User: What is the target, and where does the binder sit?

Reply: The target is PdtorfG from Pseudomonadota, or possibly one domain of it. The site is largely helical, with aromatic side chains bordered by charged ones, and a 91-residue minibinder meets it with helices 1 and 3. All structures and outcomes here are computed, not measured.

User: Here is the target: MALLIKRQALGQVLAQARRDHPLETCGIVASSLEAQLATRVIPMRNQAASQTFFRLDSQEQFQVFRSLDDRNEFQRVIYHSHTASEAYPSREDIEYAGYPEAHHLIVSTWENAREPARCFRILRGKVIEESISIVE

And the starting binder: SAKEIREKQKEIIRVPLRVVRLIRGMDLTEENKKLFEEVEEELKEAEKKGKNTPEELMEVFELLLELARTSDQNRKREILEEILKILKKHD

Folding the sequences together gives this model.
Amino acid sequence: MALLIKRQALGQVLAQARRDHPLETCGIVASSLEAQLATRVIPMRNQAASQTFFRLDSQEQFQVFRSLDDRNEFQRVIYHSHTASEAYPSREDIEYAGYPEAHHLIVSTWENAREPARCFRILRGKVIEESISIVE
Amino acid sequence: SAKEIREKQKEIIRVPLRVVRLIRGMDLTEENKKLFEEVEEELKEAEKKGKNTPEELMEVFELLLELARTSDQNRKREILEEILKILKKHD
């Protein structure tokens, strides 16, 4: 299948990653339930830690989940950046993927990366790449 | 006040309930699946009865986040048991 994502949302993710380089960044792109279209970027700051959601301050994560619930939204995308490697999940990313229903969007700010963004599903340790379908 | 505490409890508990739904498909042994189902049932009961404090519910939330990032089945079991201990504290 494909990840459906608004061009503006993908642009915001890429801009955040470039702005924060060489620090890895992360966040969520939410969708409404109706369209399954990822539209609302929720950046999360991860200035000293690894690329995964689990290393964020728990109060910050609480507020993100509360926001999604209040808006009847779904965390369609969990994203993070790589600053010195390709846009492909690390062994740690695969091992600690705890949200099987999410699209894992990895962006790369590495100068030598062949592609700036790639999307995956990570199911029980198996990595399945998905195309990114950009909606205007 | 007691009213403020109850309102805060109602606000907080929605988040652990959402996390449980999000991580339900994680890799679990049969033993851990039974514990996870019990955690889900206890959270729903806590929401209905209002028995757990906001602090207890935040602790449960943090343990659910740790559960989501843990691959070791023995550690998952320990986390699930700790969550149940907290949720059942006032039974």

Each candidate edits the parent, the best binder so far. Does R21H with E62N undermine what the parent does well?

Reply: No, it is predicted to keep pace, and the parent stays. Binder Glu62 hydrogen-bonds to target Ser58, which Asn62 only grazes. Binder Arg21 has no stable partner, and His21 just brushes target Phe74 and Glu101. The hydrogen bond seems dispensable.

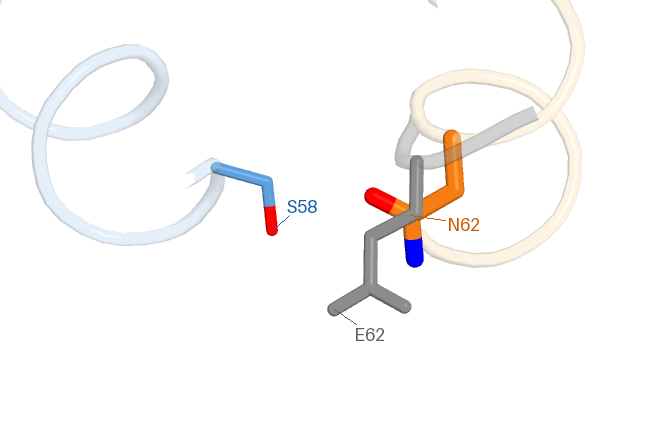
E62N beside target Ser58, with the old side chain gray, the new one orange and target residues blue. Throughout, dashed lines are the polar contacts of just the one model drawn; a bond that most other predictions lack is treated as absent in the text.

User: Is E11L with I12R stronger, weaker or unchanged?

Reply: Weaker, by prediction. On binder helix 1, Leu11 gives up Glu11's salt bridge to target Arg66. Arg12 lies against target Phe62 as Ile12 does, but brings a positive charge near that same arginine. Both edits plausibly spoil the charge match.

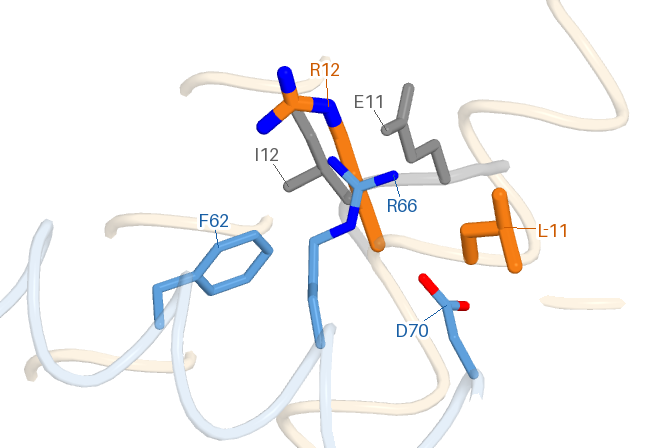
I12R and E11L with target Phe62, Arg66 and Asp70.

User: Is binding worse or better with E11I and L22V?

Reply: Far worse, as modelled, with no reliable placement to inspect. Isoleucine cannot keep the salt bridge to target Arg66, and valine may be too short for binder Leu22's spot against target Phe65, Gln75 and Tyr99.

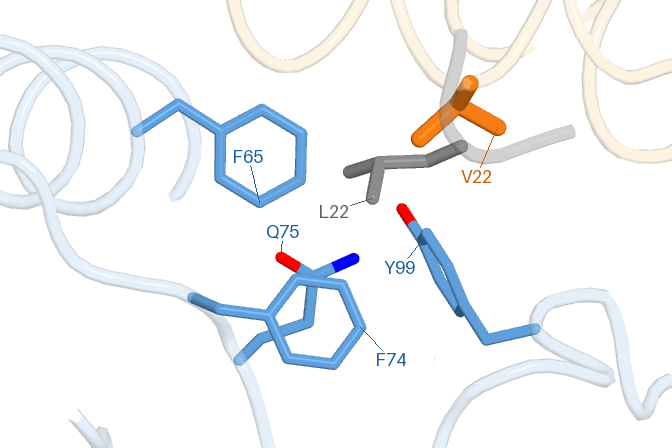
L22V with target Phe65, Phe74, Gln75 and Tyr99.

User: Is I12R with M26R harmful or helpful?

Reply: Harmful, the predictions suggest. In a binder loop, Met26 skims target Pro100, while Arg26 rests on it and pairs with target Glu101. But binder Arg12 keeps little of Ile12's contact with target Phe62, and losing that hydrophobic fit may outweigh the new salt bridge.

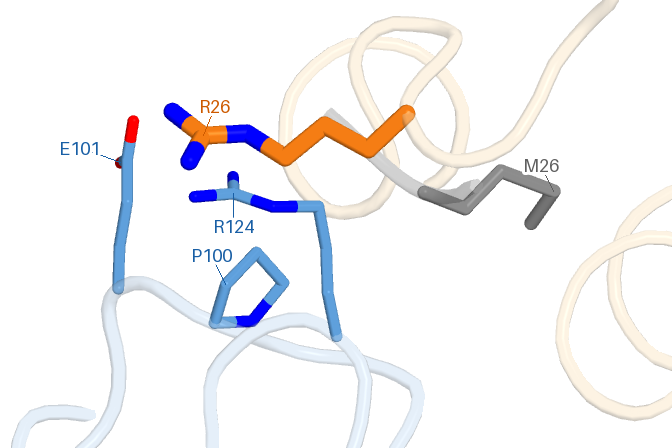
M26R with target Pro100, Glu101 and Arg124.

User: Does V15W with A68M compromise binding?

Reply: Yes, severely in the predictions, which give no dependable complex. Binder Val15 nestles among target Phe62, Phe65 and Arg66, where tryptophan is probably too bulky. Binder Ala68 only grazes target Tyr96 and Gly98, though methionine there could also contribute.

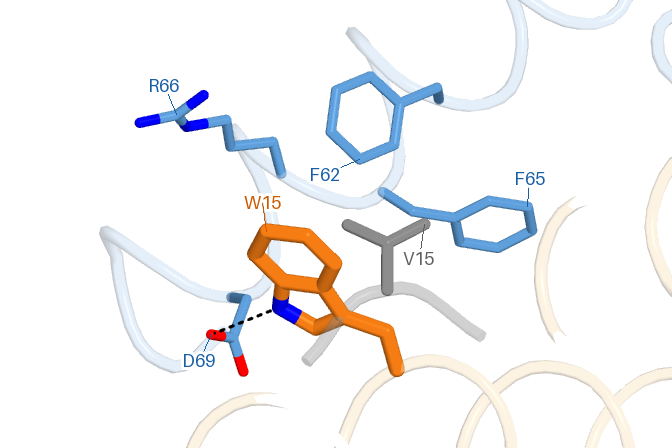
V15W with target Phe62, Phe65, Arg66 and Asp69.

User: Does R14L with V15M undercut the parent?

Reply: Yes, predicted binding falls. Binder Met15 keeps Val15's partners and reaches target Asp69, but Leu14 forfeits Arg14's salt bridges to target Asp69 and Asp70. Hydrophobic groups probably suit this acidic patch poorly.

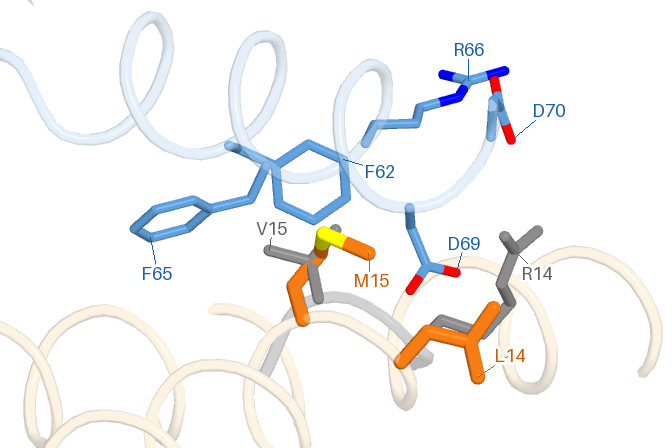
V15M and R14L with target Phe62, Phe65, Arg66, Asp69 and Asp70.

User: Where does V19I with F61A belong: stronger, weaker or unchanged?

Reply: Much weaker, as computed, with no trustworthy pose. Binder Phe61, on helix 3, covers target Ser58, Gln61, Phe62 and Phe65, so alanine likely leaves a hollow. Binder Val19 also touches target Phe65, which the larger isoleucine might crowd.

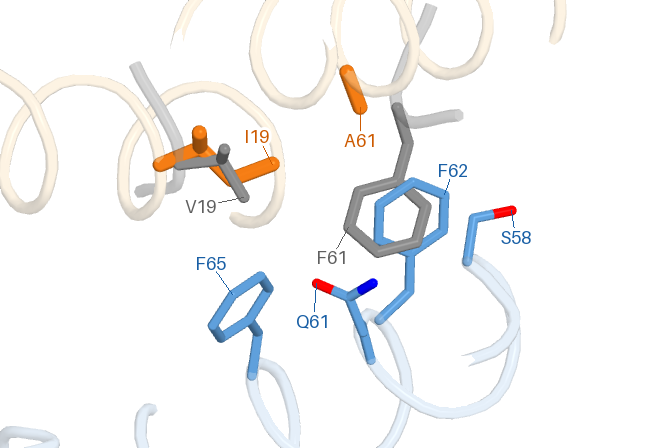
F61A and V19I with target Ser58, Gln61, Phe62 and Phe65.

User: Do R21K and A68P make binding worse or better?

Reply: Neither is predicted, so the parent stays. Binder Lys21, like the arginine, finds no lasting partner. Pro68 settles against target Gly98, which Ala68 only brushes, without evident benefit.

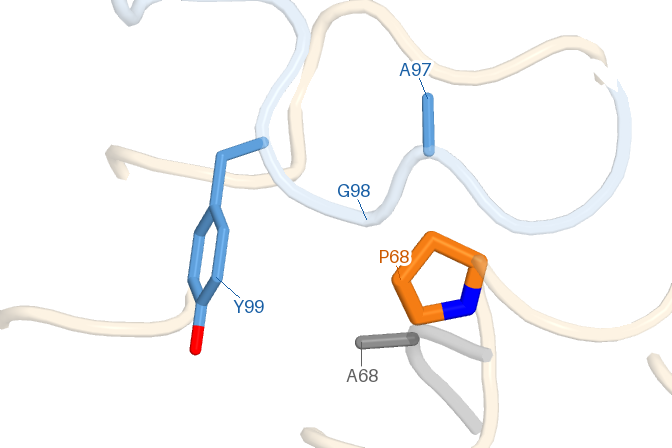
A68P with target Ala97, Gly98 and Tyr99.

User: Do F61K and L65D hurt or help?

Reply: They are expected to hurt greatly, and no convincing complex emerges. Binder Phe61 lies against target Phe62 and Phe65, and joins Leu65 over target Ser58 and Gln61. Charged replacements would have to shed water to sit there, probably at a high cost.

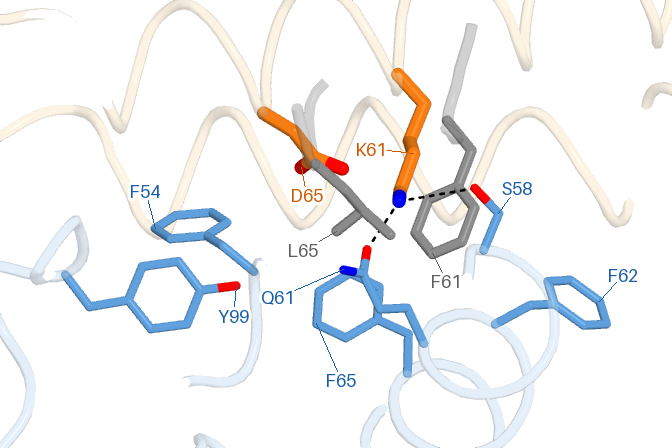
F61K and L65D with target Ser58, Gln61, Phe62 and Phe65.

User: Does I23L with M58F compromise binding?

Reply: No, it is a predicted improvement, and this candidate becomes the parent. Binder Leu23 keeps Ile23's contact with target Tyr99. Where Met58 rests on target Phe62, the broad ring of Phe58 also covers target Ser58 and Gln59. Elsewhere, binder Ala68 gains a backbone hydrogen bond to target Gly98 and meets Tyr99, while binder Arg69 leaves target Phe54. The binder may be seated better, but neither edit can take sole credit.

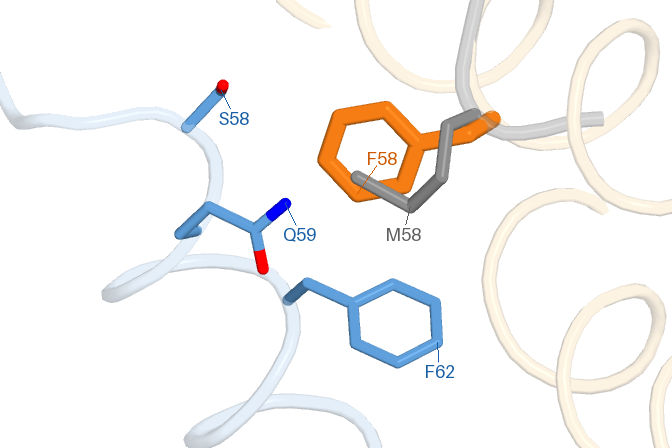
M58F with target Ser58, Gln59 and Phe62.

User: Does P16S with R69A undermine this parent?

Reply: No, the predictions have it building on the parent, and both edits carry forward. Neither proline nor serine at binder position 16 holds a target contact. Ala69 loosens Arg69's contact with target Tyr96, while binder Glu11 gains one with target Phe62. These contacts explain little, though removing a proline may steady helix 1.

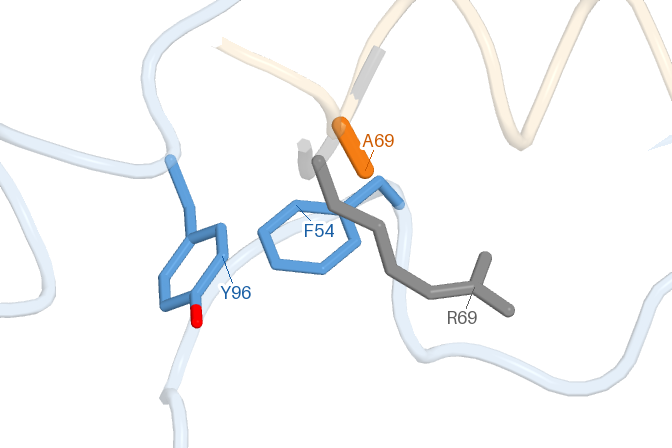
R69A with target Phe54 and Tyr96.

User: Is V15Y with F61Y stronger, weaker or no different?

Reply: Far weaker, by prediction. Binder Tyr15 adds target Asp69 to valine's partners, and Tyr61 keeps phenylalanine's contacts while hydrogen-bonding to the backbone of target Ser58 and Phe62. Binder Glu11 loses its packing against target Arg66, hardly enough to explain the drop. Crowding is possible, since every candidate enlarging binder position 15 fares worse.

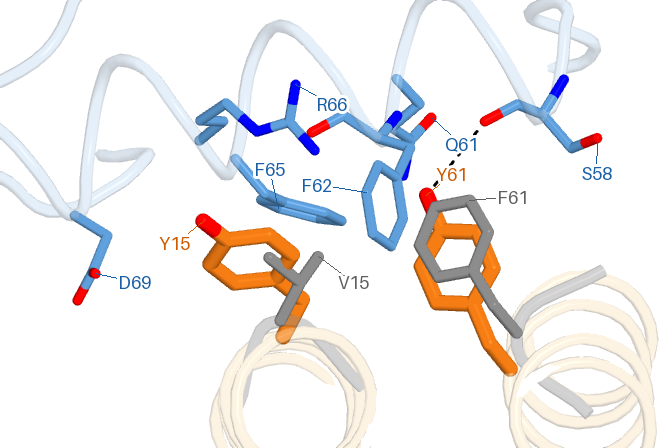
F61Y and V15Y with target Ser58, Phe62, Phe65, Arg66 and Asp69.

User: Is binding worse or better with R14K and D27L?

Reply: Worse, as modelled. Binder Lys14 still touches target Asp69, and Leu27 in the loop still touches target Arg124, but the parent's salt bridges to both disappear. So does binder Ala68's hydrogen bond to target Gly98. Lysine shows that keeping a charge need not keep its pairing.

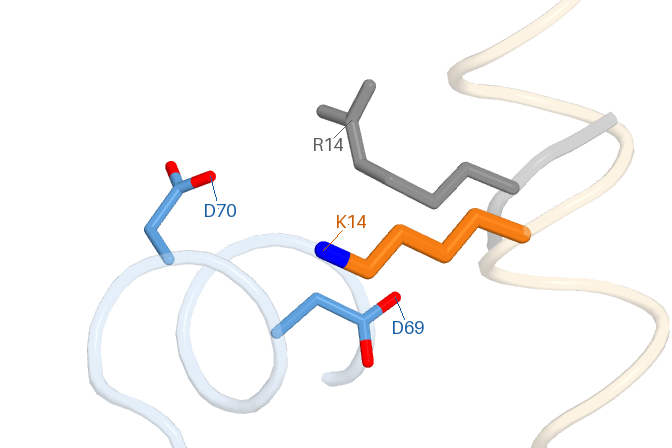
R14K with target Asp69 and Asp70.

User: Is R18Y with E47A harmful or helpful?

Reply: Helpful, according to the predictions, and this candidate is the new parent. Binder Tyr18 gives up Arg18's salt bridge to target Asp69, yet still lies against target Phe65, Leu68 and Asp69 and hydrogen-bonds to the backbone of Glu73. A ring with a polar tip may suit this partly hydrophobic spot better. Binder position 47, on helix 2, has no stable target contact either way, though alanine could help by favoring the helix.

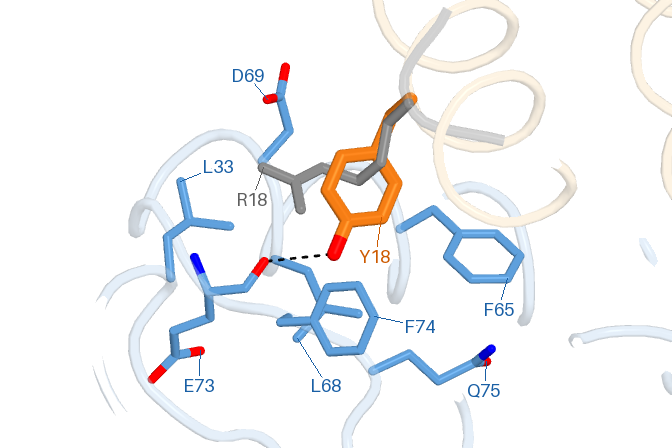
R18Y with target Phe65, Leu68, Asp69 and Glu73.

User: Does F61V with T70H compromise binding?

Reply: No, it matches the parent's predicted binding and is not kept. Binder Val61 holds on to target Phe62 but loses Phe65, so a smaller hydrophobic side chain seems adequate here. Binder Thr70, in a loop, skims target Glu95, and His70 only brushes that residue and Tyr96.

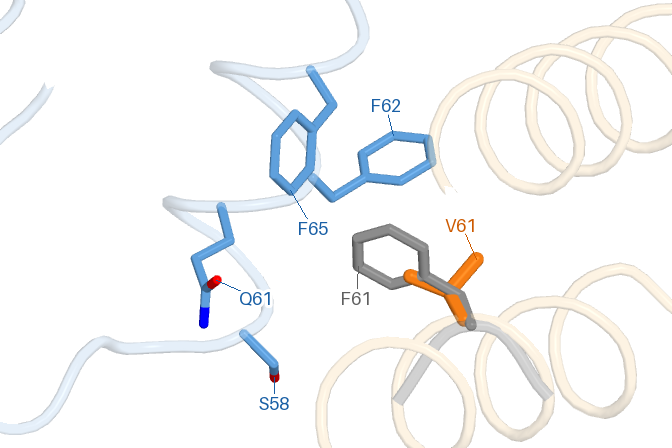
F61V with target Ser58, Gln61, Phe62 and Phe65.

User: Does F58A with L65M undo what the parent does well?

Reply: No, it keeps pace in the predictions, and the parent stays. Binder Ala58 loses Phe58's contacts with target Ser58, Gln59 and Phe62. Met65 keeps Leu65's contacts with target Gln61 and Phe65 but not Ser58. The contacts do not explain this tolerance, which cautions against crediting Phe58 alone for the earlier gain.

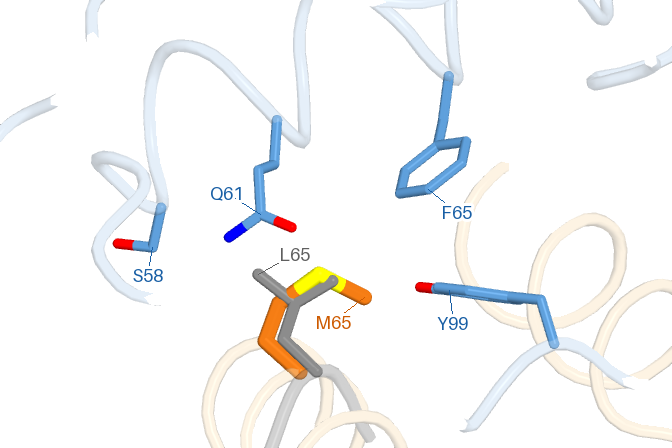
L65M with target Ser58, Gln61, Phe65 and Tyr99.

User: How does R14H with F61W sort: stronger, weaker or unchanged?

Reply: Unchanged, as computed, so neither edit is kept. Binder His14 trades Arg14's salt bridges to target Asp69 and Asp70 for a hydrogen bond to Asp69. Trp61 keeps phenylalanine's contacts with target Phe62 and Phe65, adds Gln61 and hydrogen-bonds to the Ser58 backbone. Binder Asp27 also gains a salt bridge to target Arg124. Gains and losses may cancel.

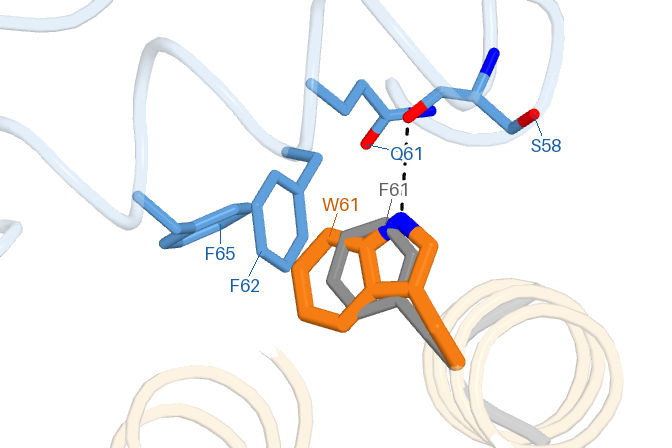
F61W with target Ser58, Gln61, Phe62 and Phe65.

User: Which candidate is best overall?

Reply: The one carrying P16S, R18Y, I23L, E47A, M58F and R69A. It is predicted to bind far better than the start, with a confidently modelled interface.

Its sequence is: SAKEIREKQKEIIRVSLYVVRLLRGMDLTEENKKLFEEVEEELKEAAKKGKNTPEELFEVFELLLELAATSDQNRKREILEEILKILKKHD

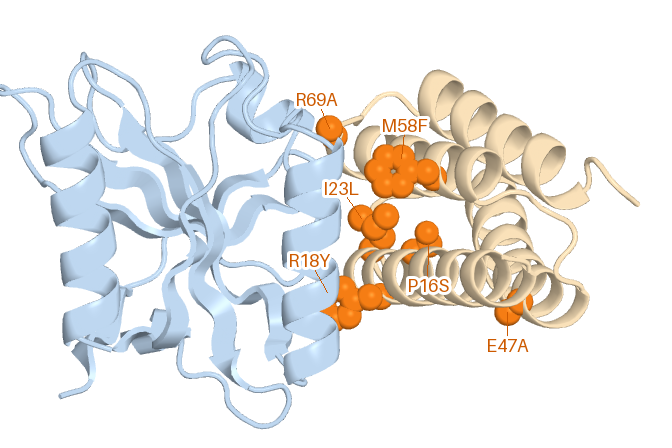
The final complex, with the target pale blue, the binder pale orange and side chains that differ from the start as orange spheres.

User: What does this target want from a binder?

Reply: The predictions favor hydrophobic cover for target Phe62 and Phe65, although paired edits leave each position's role an inference. On binder helix 1, that means Ile12, a compact Val15, Val19 and Leu22, plus Tyr18 to combine packing with a backbone hydrogen bond. On helix 3, position 61 accepts valine, phenylalanine or tryptophan, 65 accepts leucine or methionine, and 58 need not be large. Binder Leu23 and Ala68 extend the cover to target Tyr99.

Around the rim, they favor binder Glu11 opposite target Arg66, and arginine or perhaps histidine at binder position 14 opposite target Asp69. They argue against hydrophobic replacements at those rim positions, arginine at binder position 12, bulk at 15, alanine at 61, charges at 61 and 65 together, and possibly proline within helix 1.